A surface that mixes exposed hydrophobic side chains, charges of both signs and open stretches of backbone poses an awkward chemical problem: a binder must cover the greasy parts without stranding the polar groups beside them. The target here, a YjbQ family protein from Bacillaceae, presents such a surface to a nanobody. All structures and binding outcomes below come from computation, not experiment.

Target sequence: MVEITIQSKGFNHSYDITEQVTDALSQLEPSSGLAKVCVTGSTVGLTVMRYEPGTIHDLLQCLESIASKNKQYEHFNTTGDPNGFSHVWSSMIGTSVMVPYKNHKLACSDSHRVVLFDFDLREAERKIYVDR

Starting nanobody: EVQLVESGGGVVQPGGSLRLSCAASGFTISKYLTYWYRQAAGIERELIASIVYGGYSGYVDSVKGRFTISRDNSENTMYLQMNSLRAEDTGLYYCAKPKDEGEDGTELKDGNLYWGQGTLVTVSS

Backbone model:
């Protein structure tokens, strides 16, 4: 299992971690298969997507329309943290993906990226794990 | 030693405004989630607002749009600006800080928080 660390600036930041995942895959056997990529945390999202400004905008707009940042969440009543939407968005996107790889490289188009979203309202260190 | 000292309470008429202060010592206020609570007579304390270390804030619906939480990091002080005050806003106002230094807010129980002494707000004509 290979660990990747991202120093996240918090809300509305996302990170293309494709190169870090590819480097982690070079350390794994067998050289081809389906890799598991997981982030630890409950306010982050991990997905494979077309990583360009239009698609990013559309994804965030969809999340906002379903679970608005301005909505009153019960999480606020139980913890005092206004990040209830961050947890909901994280649960909707998910915190893991499986990615196909061949010869130690991702078997996806160069335009398809492994992307970490940070939905939380604070800076954090985010740990991602890659394993076969 | 963590200490929280509220001030700025007083008597105002309905529709009036007050600004409460919470002077903090023993910790850096900008690094923690911090809260305002209020307590009406015969009722348990209720959370009304919070501010996160990134400057984002949250409110219960009953005060949203009327109250604004803020802080001055150079004075290590948190504020509650209360506008359009109503009789039901009468009570003791407390600031609070979680004892736990975790990532997310602490589960809100009396034993999990440091409290100030409270400042009294009375809204009456």
């Amino acid at each position: 299992m290979v660990e990747i660390t991202i120093q996240s600036k918090g809300f509305n930041h996302s990170y293309d971690i494709t190169e870090q995942v590819t480097d982690a895959l070079s350390q794994l056997e067998p050289s081809s298969g389906l890799a598991k990529v997981c982030v630890t945390g409950s306010t982050v999202g991990l997905t494979v997507m077309r990583y360009e400004p239009g698609t990013i905008h559309d994804l965030l707009q969809c999340l906002e329309s379903i679970a608005s940042k301005n909505k009153q969440y019960e999480h606020f009543n139980t913890t005092g943290d206004p990040n209830g939407f961050s947890h909901v968005w994280s649960s909707m996107i998910g915190t893991s993906v499986m990615v196909p790889y061949k010869n130690h490289k991702l078997a996806c188009s160069d335009s398809h990226r492994v992307v970490l979203f940070d939905f939380d309202l604070r800076e954090a260190e985010r740990k991602i794990y890659v394993d076969r | 030693e963590v200490q929280l000292v509220e001030s700025g309470g007083g008597v105002v008429q309905p529709g009036g405004s007050l600004r409460l202060s919470c002077a903090a010592s023993g910790f850096t206020i900008s690094k923690y989630l911090t809260y305002w609570y209020r307590q009406a007579a015969g009722i348990e304390r209720e959370l009304i607002a919070s501010i996160v270390y990134g400057g984002y804030s949250g409110y219960v619906d009953s005060v949203k749009g009327r109250f604004t939480i803020s802080r001055d990091n150079s004075e290590n002080t948190m504020y509650l600006q209360m506008n359009s005050l109503r009789a039901e806003d009468t009570g003791l106002y407390y600031c609070a800080k979680p004892k736990d230094e975790g990532e997310d807010g602490t589960e809100l129980k009396d034993g999990n928080l440091y409290w100030g002494q409270g400042t009294l707000v009375t809204v009456s004509s």

Residues are numbered sequentially along each chain, not by an antibody scheme. Initially, the binder's L47, S50 and V60 gather around target F76, while its Y35 and S50 hydrogen-bond to the backbone of target T79 and G80, respectively. Each round is compared with the parent, the best design so far.

Round 1 makes the substitution T106→V in CDR3, where threonine only grazes target T78 and T79. The variant scores about level with the parent, which is retained. Valine grazes the same residues, suggesting that the hydroxyl contributes little in this setting.

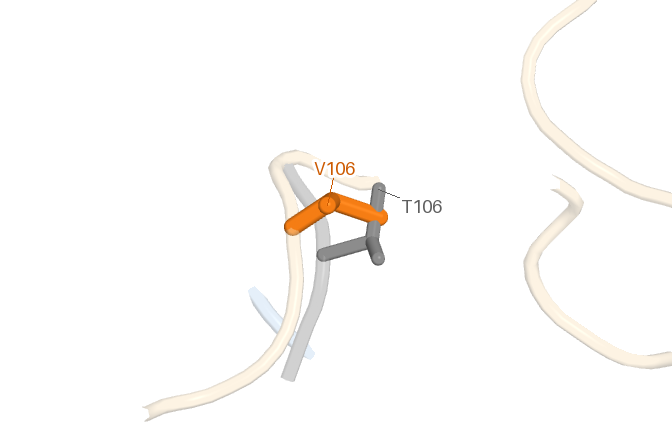
T106→V, with the old side chain gray and the new one orange; target residues, blue in other close-ups, are too distant to be drawn. Throughout, dashed lines are the polar contacts of just the one model drawn; the description keeps to bonds found in a majority of the models.

Round 2 tries G58→F in CDR2, at a glycine in faint contact with target F76 and P82. It scores far below the parent. No reliable binding arrangement emerges; possibly the ring has no room, even with hydrophobic neighbours nearby.

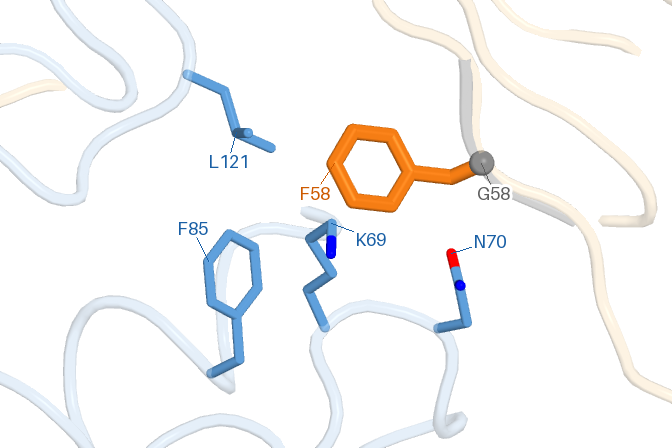
G58→F, with the old binder laid onto the new pose and target K69, N70, F85 and L121 drawn.

Round 3 combines L33→Y, S50→L and Y56→L. In the parent, L33 of CDR1 rests against target D81. In CDR2, S50 touches target F76 and bonds to the G80 backbone, and Y56 lies on target L121. The combination scores far below the parent and cannot be placed with confidence. Leucine cannot reproduce serine's side-chain hydrogen bond, but any of the three changes could be responsible.

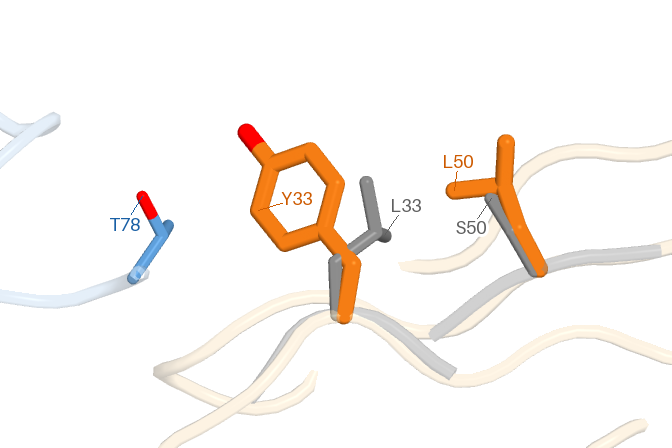
L33→Y and S50→L near target T78, with the old binder laid onto the new pose.

Round 4 combines S50→T, G102→D and T106→V. Binder S50 meets target F76 and G80, G102 in CDR3 has no lasting partner, and T106 skims target T78 and T79. This variant scores above the parent, and all three substitutions are carried forward.

T50 keeps the bond to the target's G80 backbone and touches P82 as well as F76, as might be expected from adding a methyl group while preserving a hydroxyl. D102 brushes target R122, and the V106 backbone bonds to target D81. Elsewhere, binder V52, K64 and E103 gain contacts with target L121, Q72 and R126, respectively, while binder L108 loosens its hold on target T78. No single substitution can take the credit.

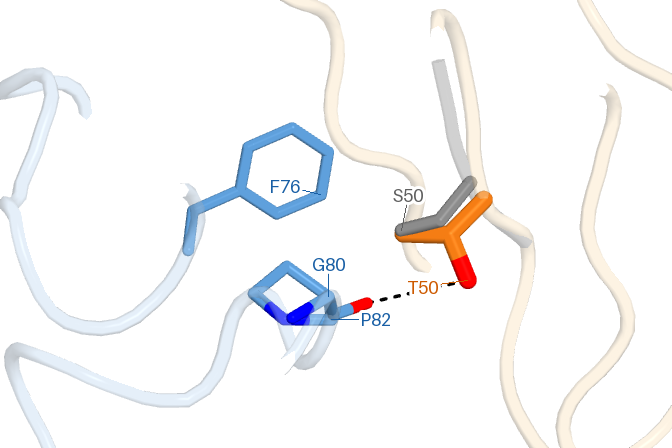
S50→T beside target F76, G80 and P82.

Round 5 introduces Y53→K in CDR2. The tyrosine lies against target R122 and E123 and hydrogen-bonds to the latter. The result scores far below the parent. Lysine finds no stable partner, and binder V52, D104 and K109 lose contacts too. A positive charge near target R122 may be unwelcome enough to disturb the wider interface.

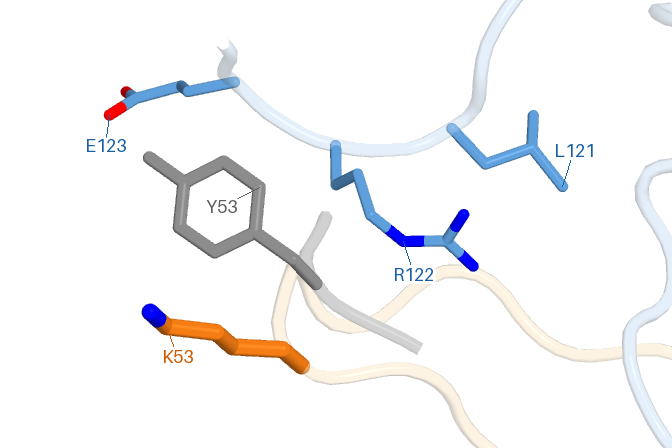
Y53→K with target L121, R122 and E123.

In round 6, Y56→F removes the hydroxyl from the ring that covers target L121. The variant scores below the parent. Phenylalanine still meets L121 and also reaches target F11, but binder K109 loses contacts with target N77 and T79. The local contacts do not explain the decline.

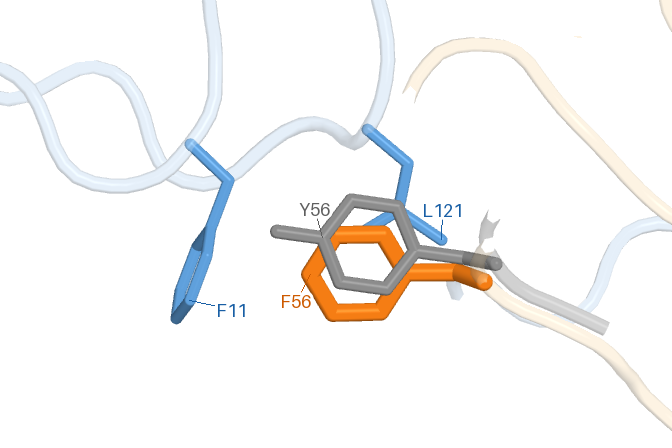
Y56→F with target F11 and L121.

Round 7 tests V106→I, at the CDR3 residue whose backbone bonds to target D81. It scores far below the parent, and the model no longer settles on a pose. Threonine and valine are close in size, so the limit here may be steric: a longer branch could displace the loop.

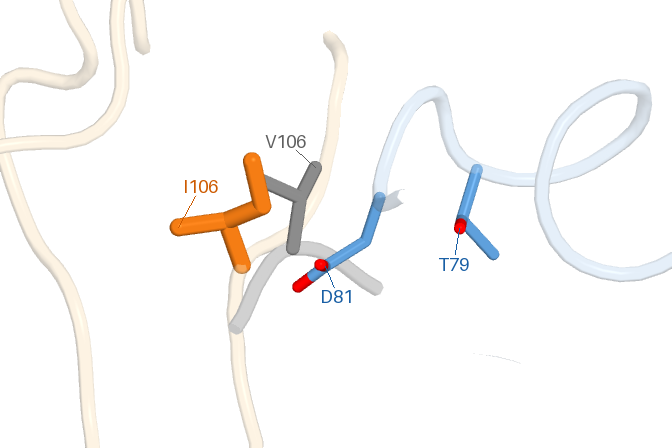
V106→I near target T79 and D81.

Round 8 makes L33→H, replacing the leucine that leans on target D81. This design falls far below the parent, with no dependable placement. Histidine might seem a natural partner for aspartate, but its rigid, polar ring may fit this space less well than leucine does.

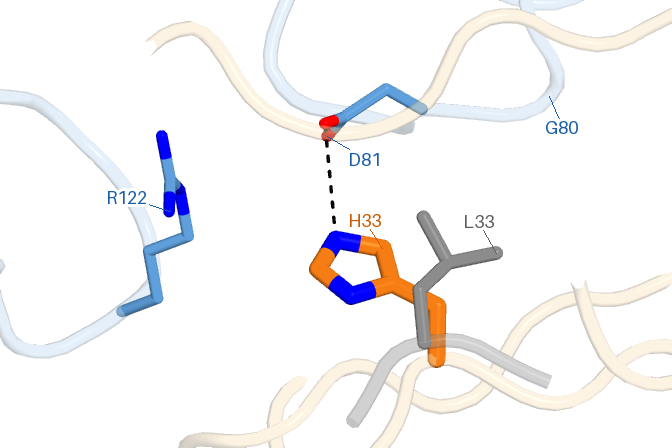
L33→H with target G80, D81 and R122.

Round 9 shortens a CDR3 side chain through E103→D. The glutamate lies along target R126, to which its backbone also hydrogen-bonds. The variant scores far below the parent, leaving its position on the target uncertain. Since the charge is unchanged, reach or backbone preference probably matters.

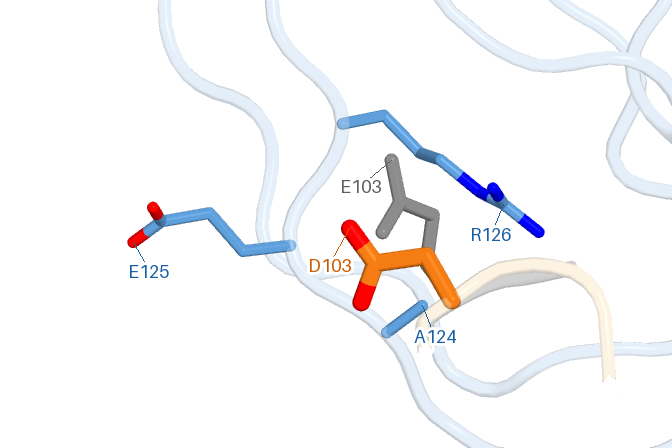
E103→D beside target A124, E125 and R126.

Round 10 brings together V52→D, D104→L and L108→S. Binder V52 touches target P82 and L121, and L108 lightly meets target T78 and T79. Binder D104 nestles against target G41, S42 and T43, bonding to the backbones and side chains of the latter two. It also forms a salt bridge with target R126 and bonds through its backbone to target N83, although the target's like-charged D120 is close.

Together the substitutions score far below the parent and yield no trustworthy complex. Placing charge on a hydrophobic patch and removing it from a polar pocket are both plausible causes, which this round cannot separate.

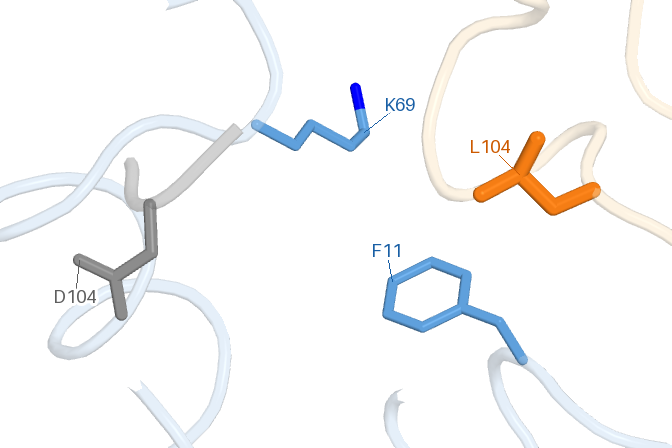
D104→L, with the old binder laid onto the new pose and target F11 and K69 drawn.

Round 11 reverses a charge with E103→R, at the glutamate alongside target R126. The design scores far below the parent. The backbone of R103 bonds to target R122 instead, and although binder L108 regains contact with target T78 and T79, D104 loses contacts with target G41 and S42. Repulsion from R126 may push CDR3 out of position.

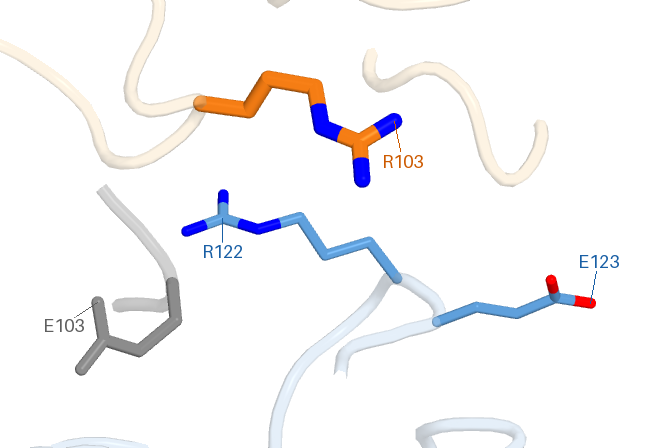
E103→R near target R122 and E123, with the old binder laid onto the new pose.

Round 12 makes D104→G alone, deleting the side chain that links target S42, T43 and R126. It scores far below the parent, and no convincing pose remains. The carboxylate probably anchors CDR3, though glycine's flexibility may add to the cost.

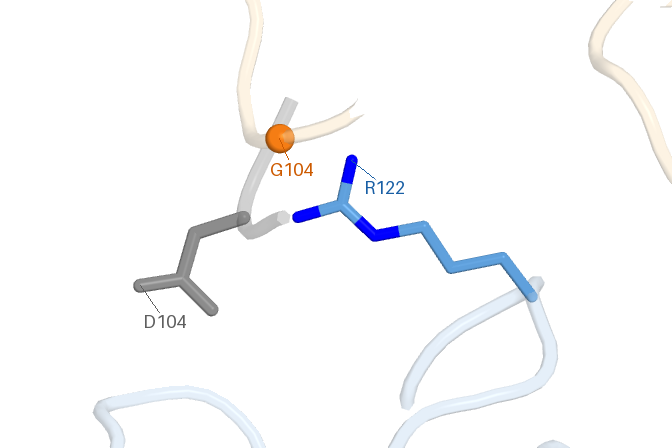
D104→G, with the old binder laid onto the new pose and target R122 drawn.

Round 13 tries L108→H in CDR3, where leucine makes only glancing contact with target T78 and T79. The variant scores above the parent and replaces it. Histidine touches those residues just as lightly. Meanwhile, binder D104 gains a backbone hydrogen bond to target H87 but loses packing against T43, and binder K109 loses a backbone bond to target T79. Any benefit seems indirect, perhaps a resettling of the loop.

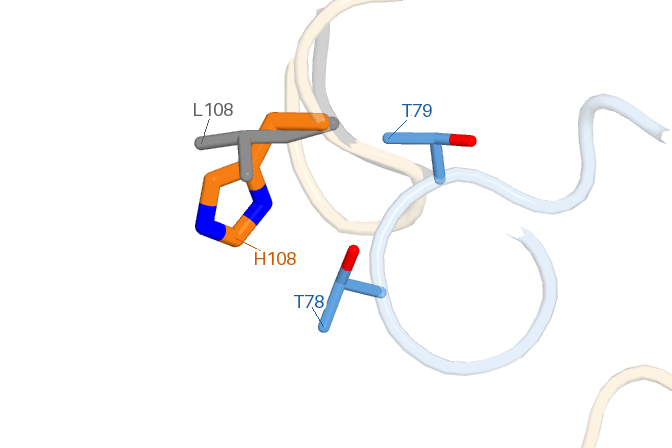
L108→H beside target T78 and T79.

Round 14 introduces Y53→G, removing the ring that contacts target R122 and E123. This design scores above the parent and is carried forward. G53 scarcely reaches target L121, but its neighbour G54 now forms a backbone-to-backbone hydrogen bond with that residue. Binder D104 regains packing against target T43 while losing its bond to the S42 side chain. Glycine may let the CDR2 backbone approach more closely, which suggests that the trouble in round 5 lies in adding lysine more than in losing tyrosine.

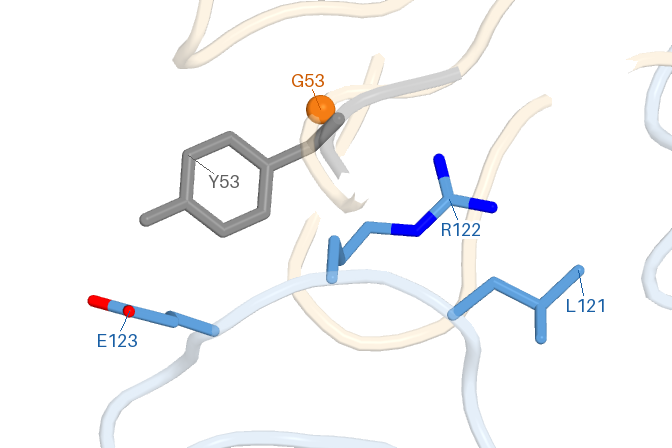
Y53→G with target L121, R122 and E123.

Round 15 combines Y56→R, D104→P and K109→H. Binder Y56 covers target L121, D104 occupies the pocket at target G41 to T43, and K109 runs along target T78 and T79, bonding to the backbones of N77 and T78. The variant scores far below the parent, without a credible docked arrangement. Losing the carboxylate could suffice, as round 12 suggests, but the other changes may contribute.

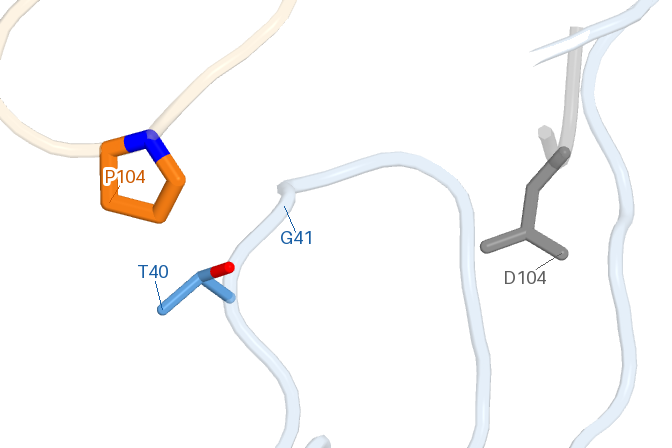
D104→P near target T40 and G41, with the old binder laid onto the new pose.

The best design is therefore that of round 14, carrying S50→T, Y53→G, G102→D, T106→V and L108→H. It scores far above the start, and its interface is predicted with confidence.

Final nanobody: EVQLVESGGGVVQPGGSLRLSCAASGFTISKYLTYWYRQAAGIERELIATIVGGGYSGYVDSVKGRFTISRDNSENTMYLQMNSLRAEDTGLYYCAKPKDEDEDGVEHKDGNLYWGQGTLVTVSS

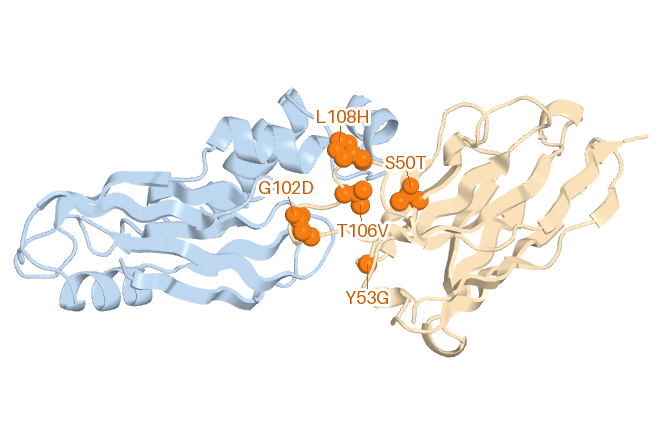
The whole final complex, with the target pale blue, the binder pale orange and side chains that differ from the start as orange spheres.

Against this target, the predictions favor an acidic CDR3. Aspartate at binder position 104 joins the target's G41 to T43 loop with R126, glutamate at 103 lies along that same arginine, and binder E101 pairs with target R122. Along the target's F76 to P82 stretch, they favor closely fitted side chains: leucine at 33, a small hydroxyl-bearing residue at 50 and nothing larger than valine at 106, with binder Y35 and K109 bonding to the target backbone. Around target L121, the preferred binder has valine at 52, tyrosine at 56 and glycines at 53 and 54. Histidine suits the peripheral position 108.

The changes to avoid are positive charge at 53 or 103, a shorter acid at 103, a large ring at 58, histidine at 33, loss of the hydroxyl at 56 and removal of the carboxylate at 104.